# Side-chain requirements of a minibinder against an archaeal lipoyl-binding domain

A tyrosine on a β-strand, surrounded by aliphatic side chains and outlying acidic residues, marked the site examined here. The target was a lipoyl-binding domain-containing protein from a Candidatus Bathyarchaeota archaeon, and the binder was a 94-residue minibinder.

Target sequence, possibly one domain of the protein: MVWLASGEFIKYLYMPKVEIKSLKPKSKMTVLAWLKDEGEIFVRLEPILYVKTDVGVVEVKAPQTGVLQKKLVDEGAAITVGQPLAIFTEPGERVRFYGG

Starting binder sequence: DMYFKGIPTIVTSKVEDEELFKKVLEEVLKLLKENGFDKIKRIIVRIKKKEEGSSPSYKEKIIFVVELENGKWVKVNVYVDEDNNMKLELKVIQ

All structures were computed, and the effect of each mutation was deduced from a model's assessment of the predicted interface, with nothing measured experimentally. Each mutant was made from and compared with the best design at that point, termed the parent.

In the starting model, binder Ile44 and Val65 lay against target Tyr50, to which binder Thr12 formed a hydrogen bond. Binder Arg46 and Ile63 covered target Leu35, and binder Trp73 and Ile93 met target Leu32. Binder lysines 48, 61, 75 and 91 paired with target carboxylates.

## Charged positions around the rim

Mutation of binder Lys50 to Glu was predicted to impair binding severely. This loop lysine had made no stable contact with the target, yet the mutant could not be placed with confidence. No lost contact explained the result, although repulsion from target Asp37 and Glu40 was a possible cause.

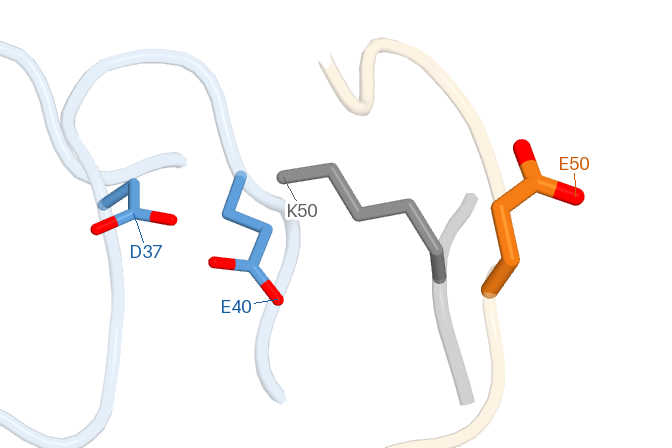
Binder Lys50 to Glu, with the old side chain in gray, the new one in orange, and target residues Asp37 and Glu40 in blue. Here and below, any dashes link polar atoms that lie close in one sampled model; the text goes by what most predictions agree on, which may be fewer bonds.

Changing binder Lys91 to Glu also caused a large predicted loss of binding. The lysine, on strand 6, had formed a salt bridge with target Glu75, and the mutant had no reliable binding geometry. The reversal probably turned an attractive pair into a repulsive one.

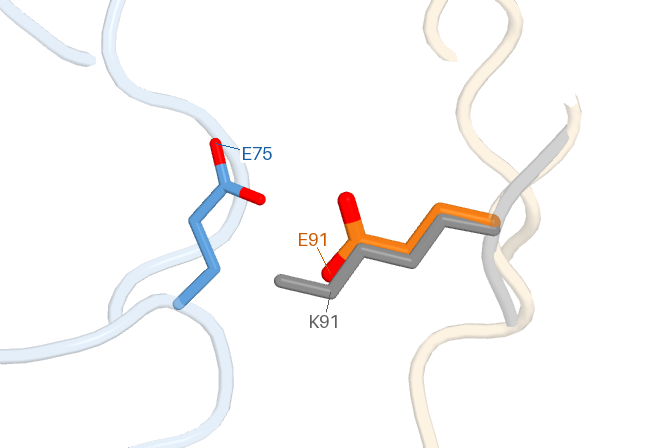
Binder Lys91 to Glu beside target Glu75, with the mutant superimposed on the parent's pose.

Binder Arg42 to Tyr was predicted to impair binding. Either side chain at this strand 3 position only grazed target Val57. Elsewhere, binder Val65 gained contact with target Leu32, while binder Lys75 lost its hydrogen bond to the backbone of target Trp34. These shifts offered no clear explanation.

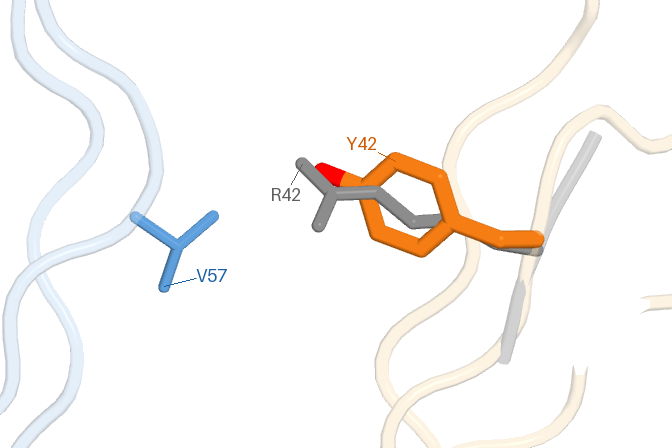
Binder Arg42 to Tyr near target Val57.

The binder double mutant Val45 to Leu and Glu51 to Lys left predicted binding essentially unchanged, and the starting design remained the parent. On strand 3, Leu45 brushed target Tyr50, where valine had made no lasting contact. In the loop, Lys51 rested against target Glu40 as the glutamate had, without forming a salt bridge. Binder Lys48 gained a salt bridge to target Asp37, and binder Val65 and Gln94 reached target Leu32 and Thr30, respectively. The hydrogen bond to target Trp34 was again lost, suggesting that it was dispensable.

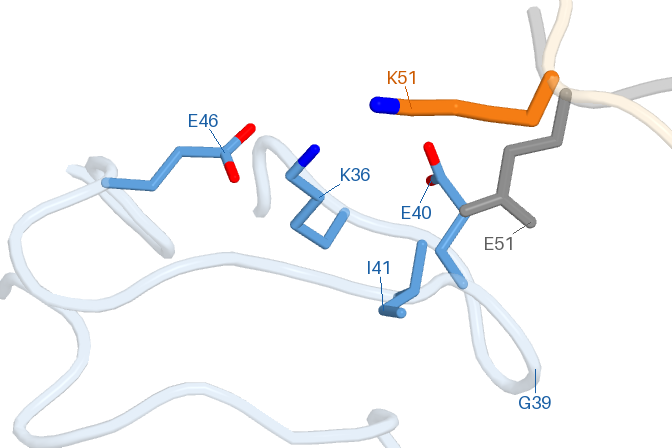
Binder Glu51 to Lys with target Lys36, Gly39, Glu40, Ile41 and Glu46.

Replacing binder Glu51 with Gln was predicted to improve binding, and this mutant became the parent. Glutamine kept the contact with target Glu40, extended to target Ile41 and hydrogen-bonded to its backbone. Binder Lys48 again paired with target Asp37. Because that bridge and the removal of the negative charge had both occurred in the preceding mutant without net benefit, the neutral amide's engagement of target Ile41 was the likelier source of the gain.

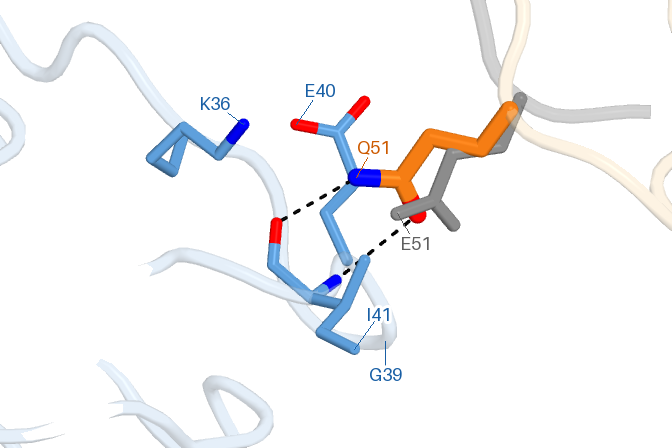
Binder Glu51 to Gln with target Lys36, Gly39, Glu40 and Ile41.

## The central sheet over target Leu35 and Tyr50

Binder Ile63 to Phe was predicted to impair binding greatly. Isoleucine on strand 4 had sat against target Leu35, whereas phenylalanine yielded no dependable model of the complex. As both are hydrophobic, the larger, rigid ring was presumably a poor fit for the space.

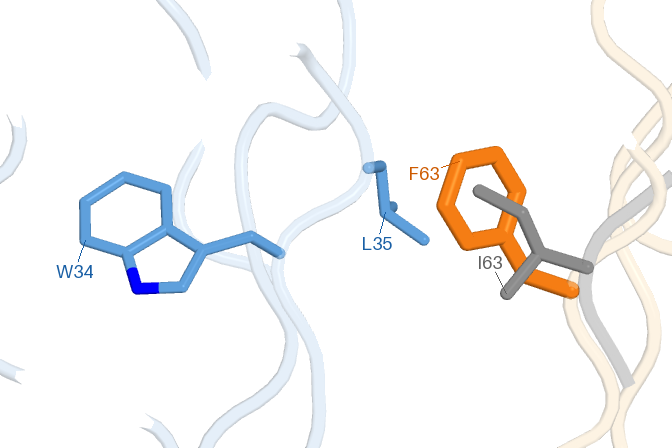
Binder Ile63 to Phe opposite target Trp34 and Leu35.

When binder Lys61 to Ser was combined with Val65 to Phe, predicted binding fell sharply. These strand 4 residues had supplied a salt bridge to target Asp37 and packing against target Tyr50, respectively, and the mutant's position on the target was uncertain. Loss of the charge, crowding by the ring, or both could have been responsible.

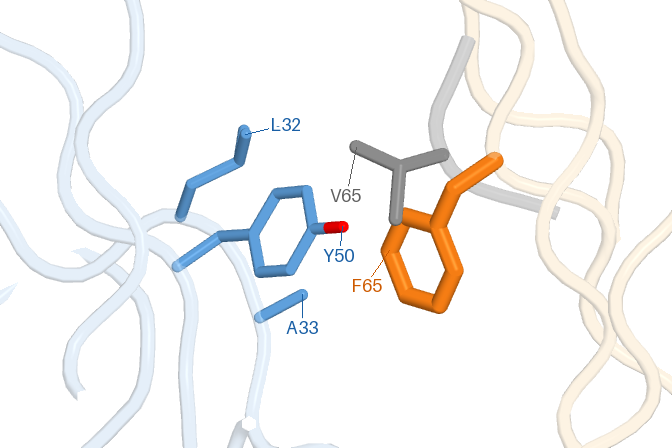
Binder Val65 to Phe with target Leu32, Ala33 and Tyr50.

Mutation of binder Arg46 to Tyr improved predicted binding and was carried forward. The arginine, on strand 3, had lain across target Leu35 and Pro47 and formed a salt bridge with target Glu46. Tyrosine kept the nonpolar contacts and gave up the bridge, while binder Lys48 ceased to pack against target Leu35. No new contact accounted for the gain, but a flat ring may have covered the leucine and proline better than a flexible, charged chain.

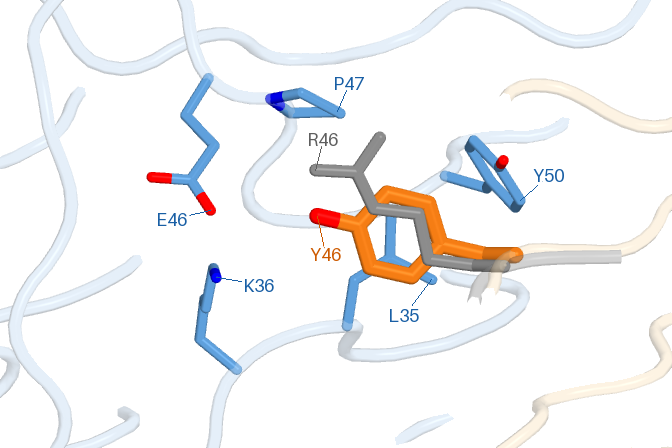
Binder Arg46 to Tyr among target Leu35, Lys36, Glu46, Pro47 and Tyr50.

## The C-terminal strands over target Leu32 and Glu75

Together, binder Trp73 to Glu and Ile93 to Phe were predicted to impair binding. The tryptophan on strand 5 had spanned target Leu32, Lys52 and Val57. Glutamate still touched Leu32 and formed a salt bridge with Lys52 but no longer reached Val57, while binder Phe93 on strand 6 met target Leu32 as isoleucine had. Hydrogen bonds to target Glu46 and Lys52 appeared elsewhere, but binder Lys61 lost its bridge to target Asp37, and packing on target Ile41 and Glu75 diminished. The new polar contacts may not have repaid the loss of the broad indole surface, although neither mutation was tested alone.

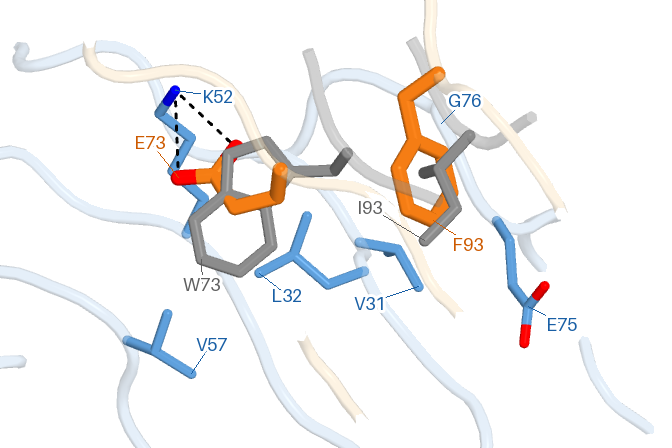
Binder Trp73 to Glu and Ile93 to Phe with target Leu32, Lys52, Val57 and Glu75.

Binder Asn77 to Asp with Gln94 to Ile was predicted to improve binding, and both mutations entered the parent. Position 77, on strand 5, had no persistent target contact before or after. At the end of strand 6, glutamine had touched only target Thr30, whereas isoleucine also reached target Leu32 and Lys52. Wider nonpolar coverage was a plausible explanation, but a contribution from binder Asp77 could not be excluded.

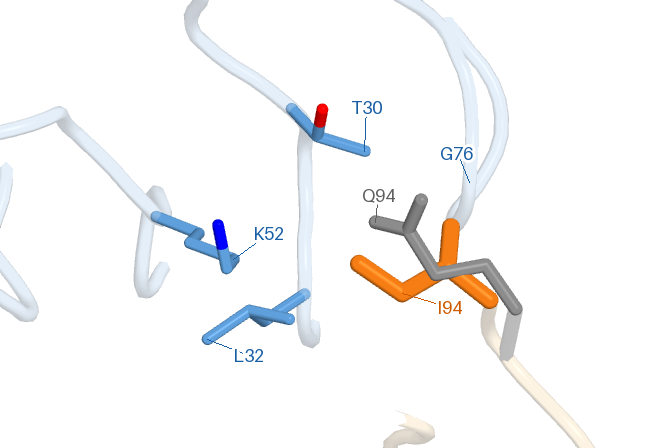
Binder Gln94 to Ile with target Thr30, Leu32, Lys52 and Gly76.

Predicted binding weakened on changing binder Ile93 to Arg. Isoleucine had rested on target Leu32, but arginine instead formed a salt bridge with target Glu75. Binder Lys91 lost its own bridge to that glutamate, and binder Ile94 withdrew from target Thr30 and Lys52. The mutant thus appeared to exchange one ion pair for another at the expense of packing.

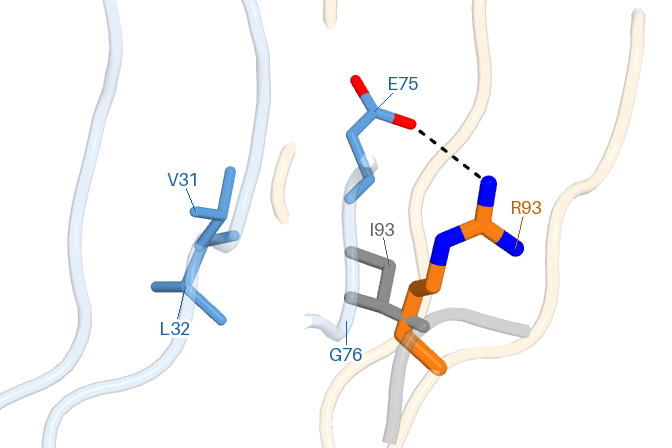
Binder Ile93 to Arg with target Val31, Leu32, Glu75 and Gly76.

The combination of binder Tyr58 to Arg and Lys91 to Pro was predicted to impair binding. The loop tyrosine had lightly touched target Asp37 and Glu40, and the lysine had paired with target Glu75. Neither replacement held a target contact. Binder Ile93 also left target Leu32, and binder Ile94 left target Thr30 and Lys52. Proline lacks a backbone amide hydrogen and may have distorted strand 6, though its effect was not separated from that of the arginine.

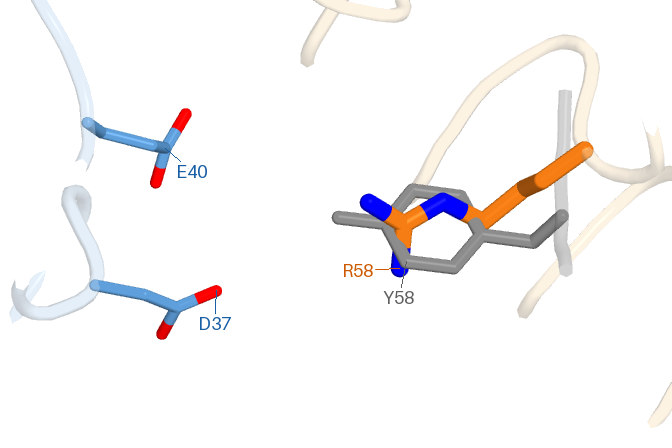
Binder Tyr58 to Arg near target Asp37 and Glu40.

## Strand 3 and the target segment from Leu35 to Pro47

Binder Lys48 to Phe together with Gln51 to Asn was predicted to impair binding strongly. The lysine had bridged target Asp37 and Glu40 and donated a hydrogen bond to the backbone of target Leu35. Phenylalanine could do neither and lay against target Leu35 and Lys36. Binder Tyr46 gained contact with target Glu59, and binder Lys61 took over the backbone bond, but binder Thr12 lost its hydrogen bond to target Tyr50 and packing on target Val57 and Leu32 was reduced. Asparagine preserved the contacts of glutamine, which pointed to position 48 as the probable cause.

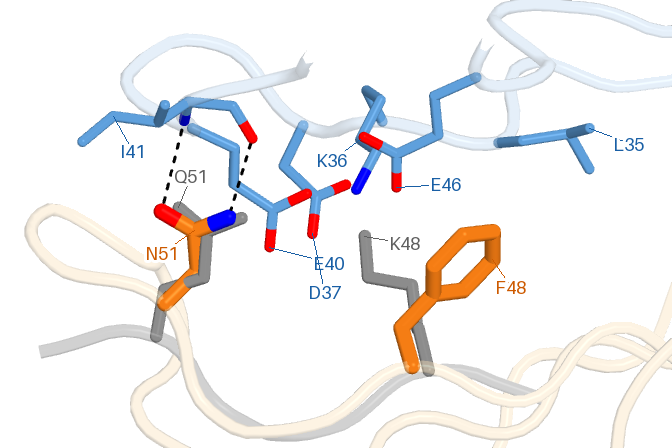
Binder Lys48 to Phe and Gln51 to Asn with target Leu35, Lys36, Asp37, Glu40 and Ile41.

The single mutation of binder Lys48 to Tyr likewise produced a large predicted impairment. Tyrosine contacted target Leu35 and Lys36 and hydrogen-bonded to the backbone of target Pro47, but the lysine's salt bridges were gone. Much the same rearrangement followed, with binder Thr12 losing its bond to target Tyr50 and binder Ile44 leaving target Val57. An aromatic residue here therefore seemed sufficient to disturb other parts of the interface.

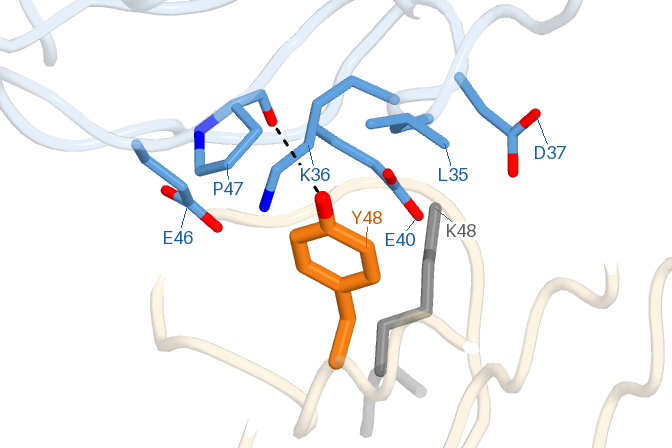
Binder Lys48 to Tyr with target Leu35, Lys36, Asp37, Glu40 and Pro47.

For binder Arg42 to Val with Tyr46 to Phe, the prediction was impaired binding. Valine lost the arginine's marginal contact with target Val57. Phenylalanine stayed on target Leu35 and Pro47 and additionally reached target Tyr50, so the contacts did not readily explain the decline. The tyrosine hydroxyl may have mattered, as may the positive charge at position 42, whose earlier removal had also been unfavorable.

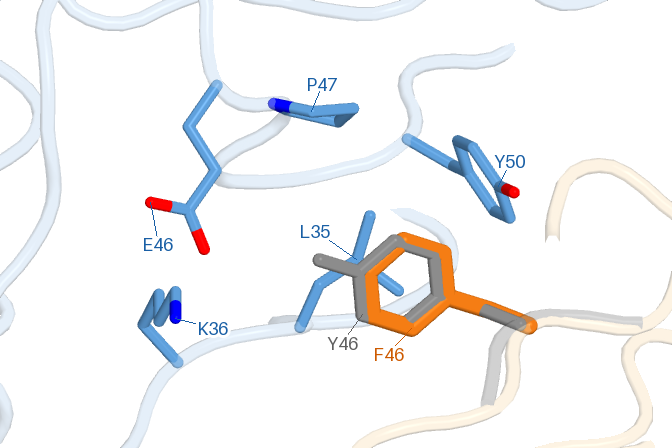
Binder Tyr46 to Phe among target Leu35, Lys36, Glu46, Pro47 and Tyr50.

Shortening binder Lys48 to Ala was predicted to impair binding, though less than the aromatic replacements. Alanine made no sustained contact with the target, and a new hydrogen bond from binder Tyr46 to target Glu46 did not compensate. The series suggested that losing the lysine's polar interactions was costly in itself and that a bulky ring added a further penalty.

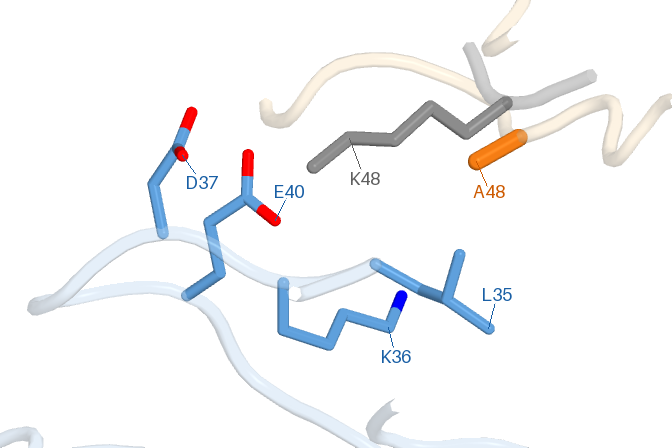
Binder Lys48 to Ala with target Leu35, Lys36, Asp37 and Glu40.

## The interface as a whole

The best design carried Arg46 to Tyr, Glu51 to Gln, Asn77 to Asp and Gln94 to Ile. Its interface was modelled with confidence, and its predicted binding was greatly improved over that of the starting design.

Final binder sequence: DMYFKGIPTIVTSKVEDEELFKKVLEEVLKLLKENGFDKIKRIIVYIKKKQEGSSPSYKEKIIFVVELENGKWVKVDVYVDEDNNMKLELKVII

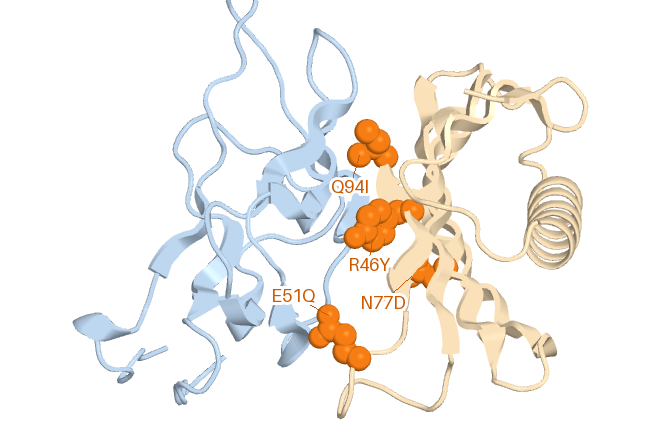
The final complex, with the target in pale blue, the binder in pale orange, and side chains that differ from the start as orange spheres.

The predictions favored a closely fitted nonpolar sheet. Binder Ile44, Ile63 and Val65 covered target Leu32, Leu35, Tyr50 and Val57 with aliphatic side chains, while binder Thr12 hydrogen-bonded to the tyrosine. Aromatic residues suited particular sites: tyrosine at binder position 46, over target Leu35 and Pro47, and probably tryptophan at 73. Isoleucines at binder positions 93 and 94 extended the coverage around target Leu32.

At the rim, the predictions favored positive charge opposite the target's carboxylates, most clearly binder Lys48 against target Asp37 and Glu40, and binder Lys91 against target Glu75. Binder Lys61 and Lys75 made similar pairs but were not tested individually. A neutral amide at binder position 51 suited the backbone of target Ile41.

The binder changes disfavored by the predictions were charge reversal at 50 or 91, an aromatic ring at 48 or 63 and possibly 65, truncation of Lys48, and replacement of Arg42. Proline in strand 6 was also suspect, and mutants that traded hydrophobic packing for a salt bridge at 73 or 93 were predicted to bind less well.